# Mutation trials on a nanobody against a Microbacteriaceae nucleotidyltransferase

The target was a nucleotidyltransferase from Microbacteriaceae, or possibly one domain of it.

Target sequence: MNTVTDRSATIWTDGTLPQRMYWRDRRWRVTDTPTALFGEPEYSHPLMTHSPLARIGWRFQATDENGESVVVDAVRVDNEWVIARTYQ

Starting nanobody: QVQLQESGGGLVQAGGSLRLSCTTSGRTSSIDNVSWFRQAPGEEREFVGAINAGSGVTDYADSVKGRFTISRDNAKNTFYLQMNSLKTEDTAVYYCAASVLVPGGLVDTEQYWGQGTQVTVSS

The site spanned several strands and adjoining loops. It offered the aromatic rings of Trp12 and Tyr22, a loop at Asp14 and Gly15, and the positive charges of Arg20, Arg27, Arg55 and Arg76.

Numbering ran sequentially along each chain, without an antibody scheme. Each trial mutated the best design so far, called the working design. However plausible, all structures and binding effects were computed, not measured.

## Trial 1: P103G and Q111Y

In silico, the P103G/Q111Y variant's affinity improved over the start, and it became the working design. In CDR3, Tyr111 kept glutamine's packing against target Asp14 and Gly15 and added a hydrogen bond to the Thr13 backbone. Binder position 103 had no steady contact before or after. The ring plausibly suited this loop, although contacts also shifted elsewhere and neither mutation was tested alone.

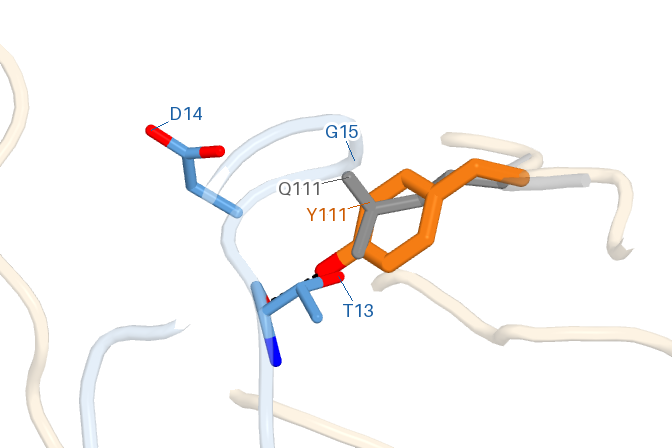
Q111Y beside target Thr13, Asp14 and Gly15 (blue), with the old side chain gray, the new one orange and the old binder overlaid on the new pose. Here and below, any dashes link polar atoms that lie close in one sampled model; a bond that most other predictions lack is treated as absent in the text.

## Trial 2: D32E and G54K

D32E with G54K was flagged as probably tighter in the model, and both were carried forward. In CDR1, the longer Glu32 preserved aspartate's salt bridge to target Arg76. In CDR2, neither Gly54 nor Lys54 engaged the target steadily. These contacts did not explain the gain.

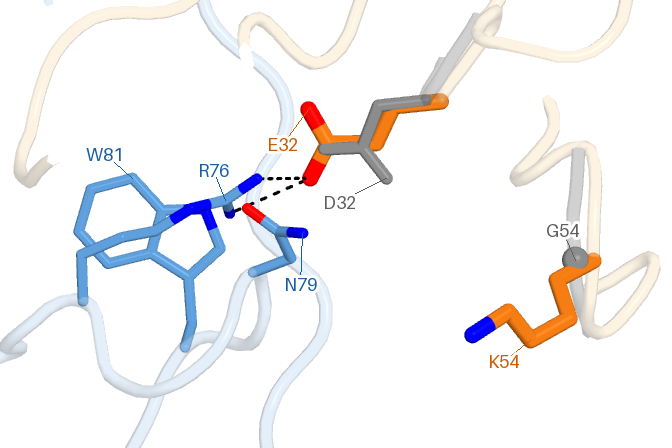
D32E and G54K with target Arg76, Asn79 and Trp81.

## Trial 3: I51W and V57W

The I51W/V57W mutant was predicted to be strongly affinity-reducing. In CDR2, position 51 lost its faint contact with target Trp12. Val57 had rested on target Trp12 and Tyr22, whereas Trp57 lay against Thr10, Tyr22 and Arg27. The bulky rings may have disturbed the fit around Trp12, despite new salt bridges elsewhere.

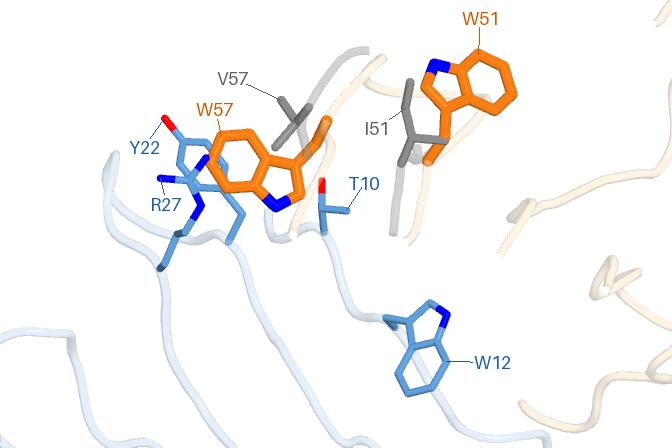
I51W and V57W with target Thr10, Trp12, Tyr22 and Arg27.

## Trial 4: A50I and T58E

The binder was altered by A50I and T58E, and its modelled grip loosened greatly. Ile50 still met target Trp12, and Glu58 kept the backbone hydrogen bond to target Arg27. Binder Phe37 left target Asp14, while binder Lys65 approached the like-charged target Arg29. Repulsion or crowding at Trp12 could have contributed.

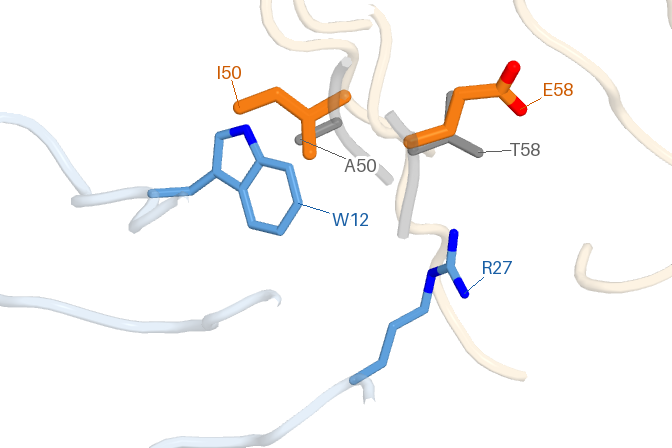
A50I and T58E with target Trp12 and Arg27.

## Trial 5: I51P and Y111W

Computed affinity for I51P/Y111W fell far below that of the working design. The variant could not be placed reliably, leaving its contacts unknown. Proline might have distorted the binder strand at 51, or tryptophan might have fitted poorly where Tyr111 had met the target loop.

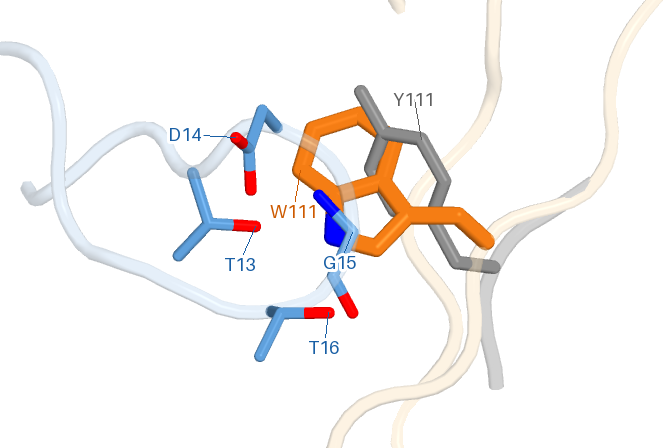
Y111W overlaid on the earlier design's pose, with target Thr13 through Thr16.

## Trial 6: I51M and T58L

The prediction flagged I51M with T58L as probably looser. Binder Met51 grazed target Trp12 as isoleucine had, and Leu58 retained the backbone bond to target Arg27. Farther away, binder Val107 lost its packing against target Arg55 and Ile56, suggesting an indirect cost.

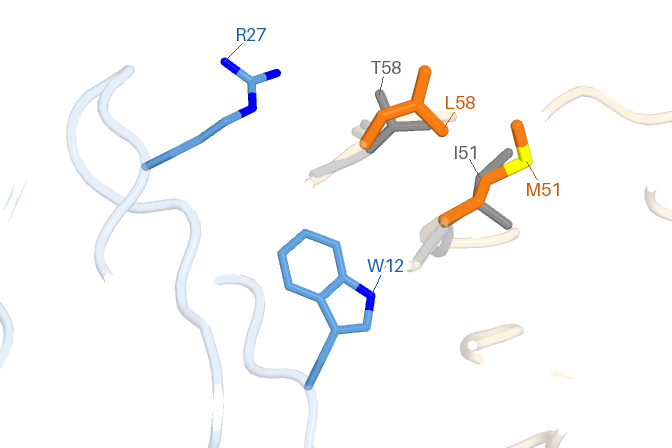
I51M and T58L with target Trp12 and Arg27.

## Trial 7: E32D and G103E

The E32D/G103E mutant was computed to be roughly affinity-neutral and was not adopted. Either acid at binder position 32 paired with target Arg76, and Glu103, like glycine, only brushed target Asn79. Charge seemed to matter more than length at 32.

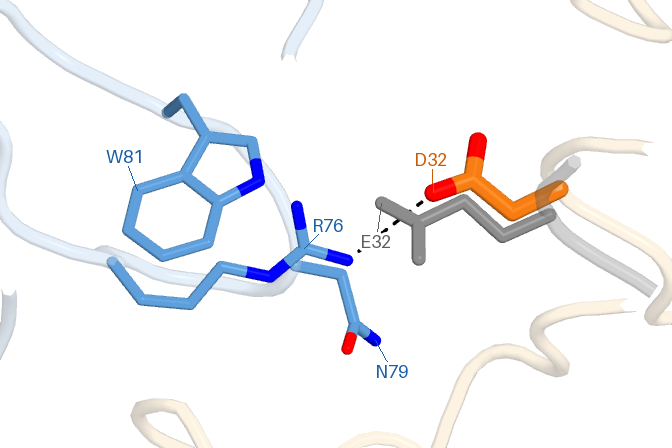
E32D with target Arg76, Asn79 and Trp81.

## Trial 8: D59Q and Y111T

D59Q and Y111T together loosened the predicted grip sharply, and no dependable pose emerged. Binder Asp59 had lain against target Trp12 and Arg27 and formed a salt bridge with Arg20. Glutamine lacked that charge, and threonine lacked Tyr111's reach, so either could have been responsible.

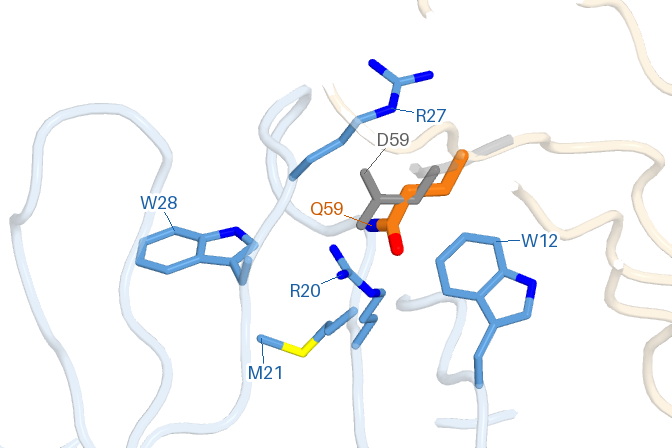
D59Q with target Trp12, Arg20 and Arg27.

## Trial 9: D59W and G103N

In silico, D59W/G103N had affinity on par with the working design, which was retained. Binder Trp59 gave up the salt bridge and spread over target Thr10, Trp12, Arg20 and Met21 as the pose shifted. Binder Asn103 made no lasting contact. Broad aromatic packing may have offset the lost charge.

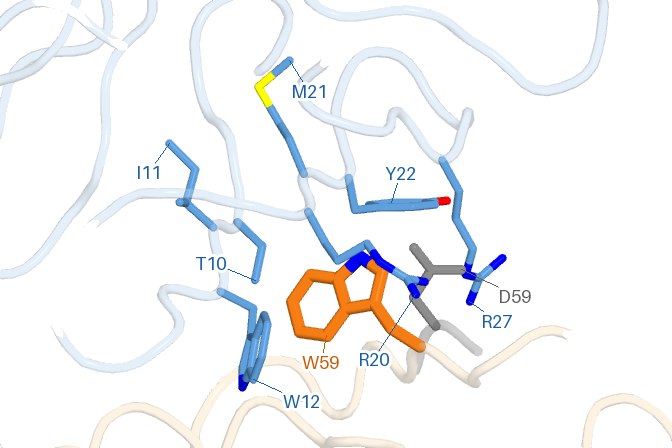
D59W with target Thr10, Trp12, Arg20 and Met21.

## Trial 10: V107A and Y111R

V107A with Y111R was flagged as probably indistinguishable in modelled affinity and was not kept. The smaller Ala107 still met target Arg55 and Ile56, adding Gly57, Trp81 and a bond between its backbone and Arg55's. Binder Arg111 preserved the target Thr13 bond and Asp14 packing but lost Gly15. Gains and losses may have cancelled.

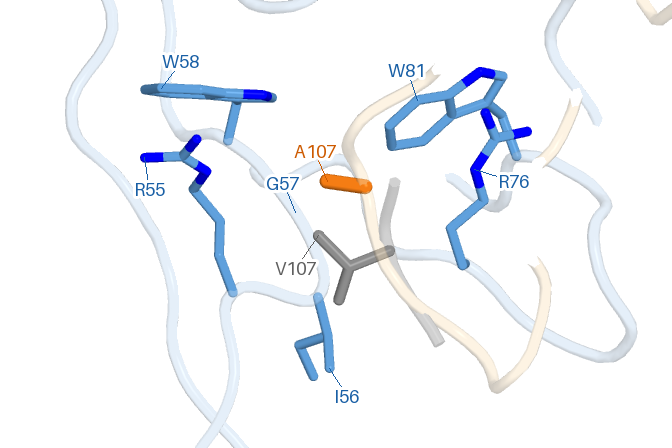
V107A with target Arg55, Ile56, Gly57 and Trp81.

## Trial 11: V57I and Y111Q

The prediction classed V57I/Y111Q as affinity-reducing. Binder Ile57 sat on target Trp12 and Tyr22 as valine had. Gln111, however, lost the hydrogen bond to target Thr13 and only skimmed the loop, making it the likelier cause.

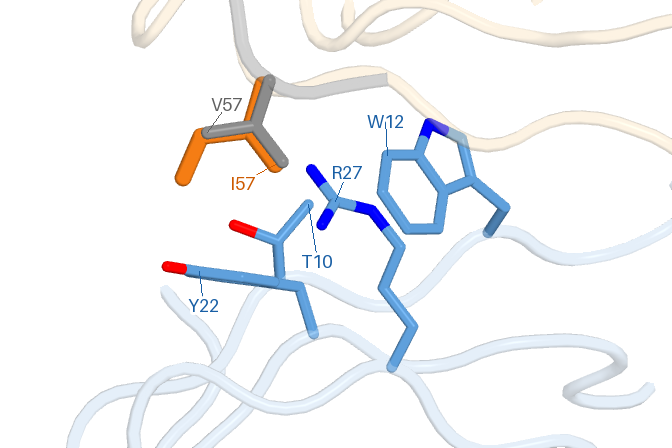
V57I with target Thr10, Trp12, Tyr22 and Arg27.

## Trial 12: E32Q and G103N

With E32Q and G103N, the binder's computed grip became far looser. Gln32 exchanged the salt bridge to target Arg76 for a hydrogen bond, and Asn103 lost a marginal contact with target Asn79. Because G103N had also appeared in the neutral trial 9, suspicion fell on the missing charge.

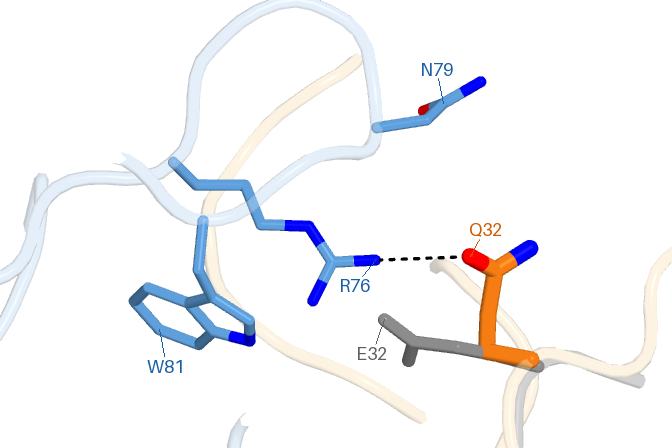
E32Q with target Arg76, Asn79 and Trp81.

## Trial 13: S35I and D59V

Predicted affinity declined steeply for S35I/D59V, which yielded no trustworthy pose. Binder Ser35 had lightly touched target Trp12 and Thr13, where isoleucine might not have fitted. Val59 offered neither aspartate's charge nor tryptophan's broad surface, another possible cause.

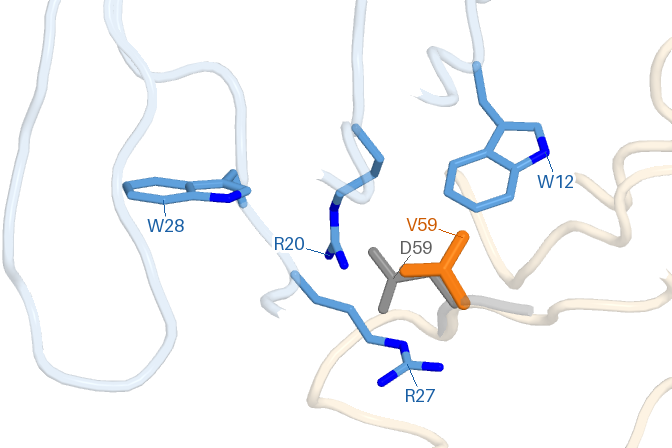
D59V overlaid on the earlier design's pose, with target Trp12, Arg20, Arg27 and Trp28.

## Trial 14: E32D and Y111Q

E32D with Y111Q was flagged as probably much looser in the model. Binder Asp32 still paired with target Arg76, while Gln111 met target Asp14 and Gly15 without bonding to Thr13. Binder Tyr60 also lost its backbone bond to target Arg20. Trials 7 and 11 pointed toward Y111Q, though the mutations may have compounded each other.

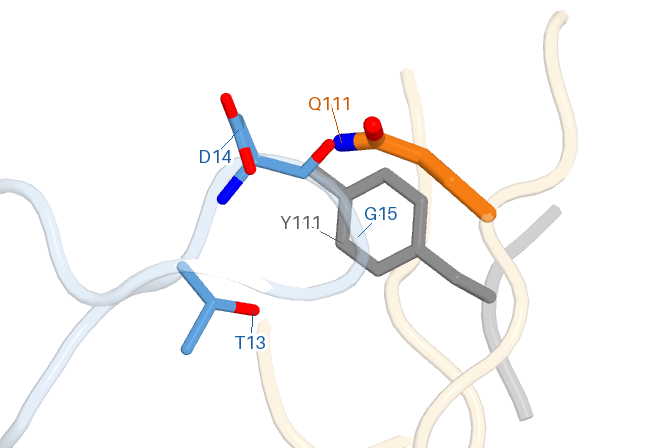
Y111Q with target Thr13, Asp14 and Gly15.

## Trial 15: V57I and Y111L

The V57I/Y111L mutant was computed to be affinity-reducing. Binder Ile57 preserved the contacts with target Trp12 and Tyr22, but Leu111 merely grazed target Asp14. Its side chain could not hydrogen-bond to Thr13, suggesting that hydrophobicity alone did not suit this loop.

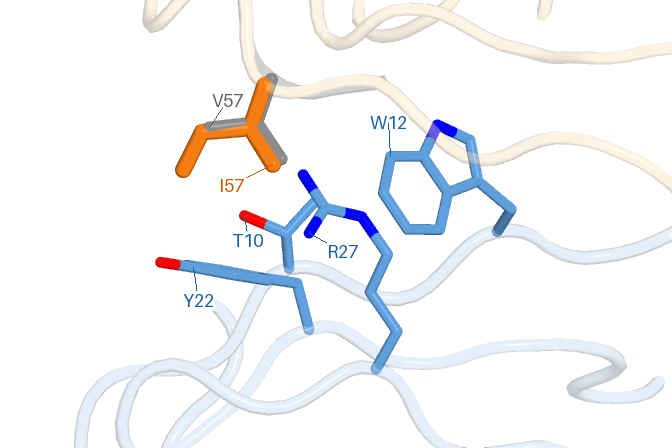
V57I with target Thr10, Trp12, Tyr22 and Arg27.

## Trial 16: V57I and V102S

V57I and V102S tightened the predicted grip, and both entered the working design. Binder Val102 had made no steady contact, whereas Ser102 hydrogen-bonded through its backbone to target Asn79. Binder Ile57 kept target Tyr22 but left Trp12. Serine may have let CDR3 settle differently, but neither mutation's contribution was isolated.

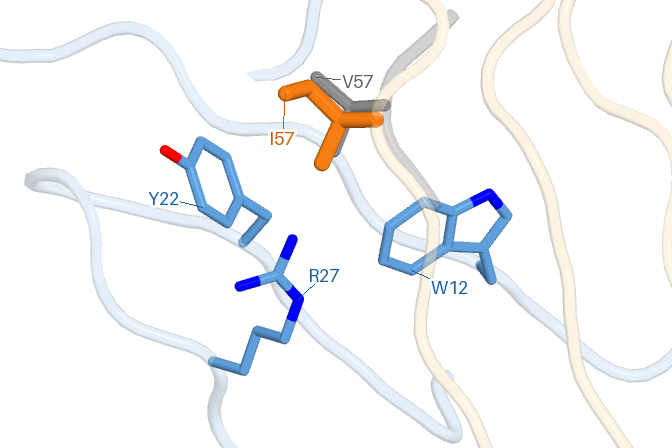
V57I with target Trp12, Tyr22 and Arg27.

## The final design

Trial 16 gave the best design, predicted to bind far better than the start, with a confidently modelled interface. It carried D32E, G54K, V57I, V102S, P103G and Q111Y.

Final sequence: QVQLQESGGGLVQAGGSLRLSCTTSGRTSSIENVSWFRQAPGEEREFVGAINAKSGITDYADSVKGRFTISRDNAKNTFYLQMNSLKTEDTAVYYCAASVLSGGGLVDTEYYWGQGTQVTVSS

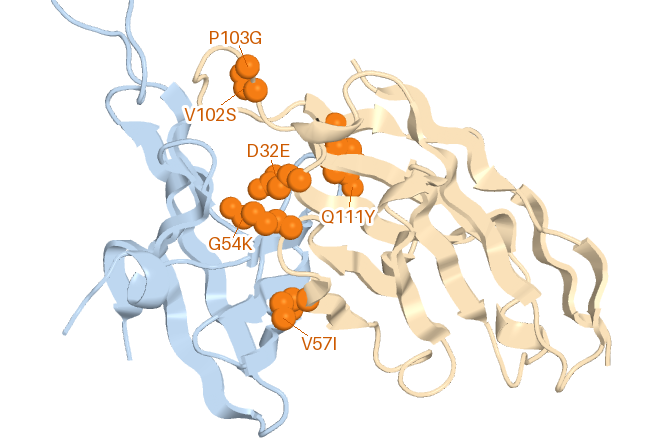
The final complex, with the target pale blue, the binder pale orange and side chains changed from the start as orange spheres.

## What the predictions favored

The predictions favored an acid at binder position 32, facing target Arg76. At 111, they favored a side chain that could both lie against the target loop and hydrogen-bond to the Thr13 backbone. Tyrosine did so, as did arginine in a neutral pair, while variants with glutamine, leucine, threonine or tryptophan fared worse.

Around target Trp12 and Tyr22, the preferred binder surface comprised Asn33, a small Ala50 and a medium aliphatic residue at 57. Binder Asp59 paired with target Arg20, although tryptophan was tolerated in a shifted pose. Backbone bonds from binder positions 58, 60 and 102 supported the interface, as did salt bridges from Asp108 and Lys65 to target Arg55 and Glu65, respectively.

Since mutations always came in pairs, the cautions remained inferences: avoid neutralizing binder position 32, placing glutamine or valine at 59, losing the hydrogen bond from 111, or adding much bulk to CDR2 at 50, 51 and 57.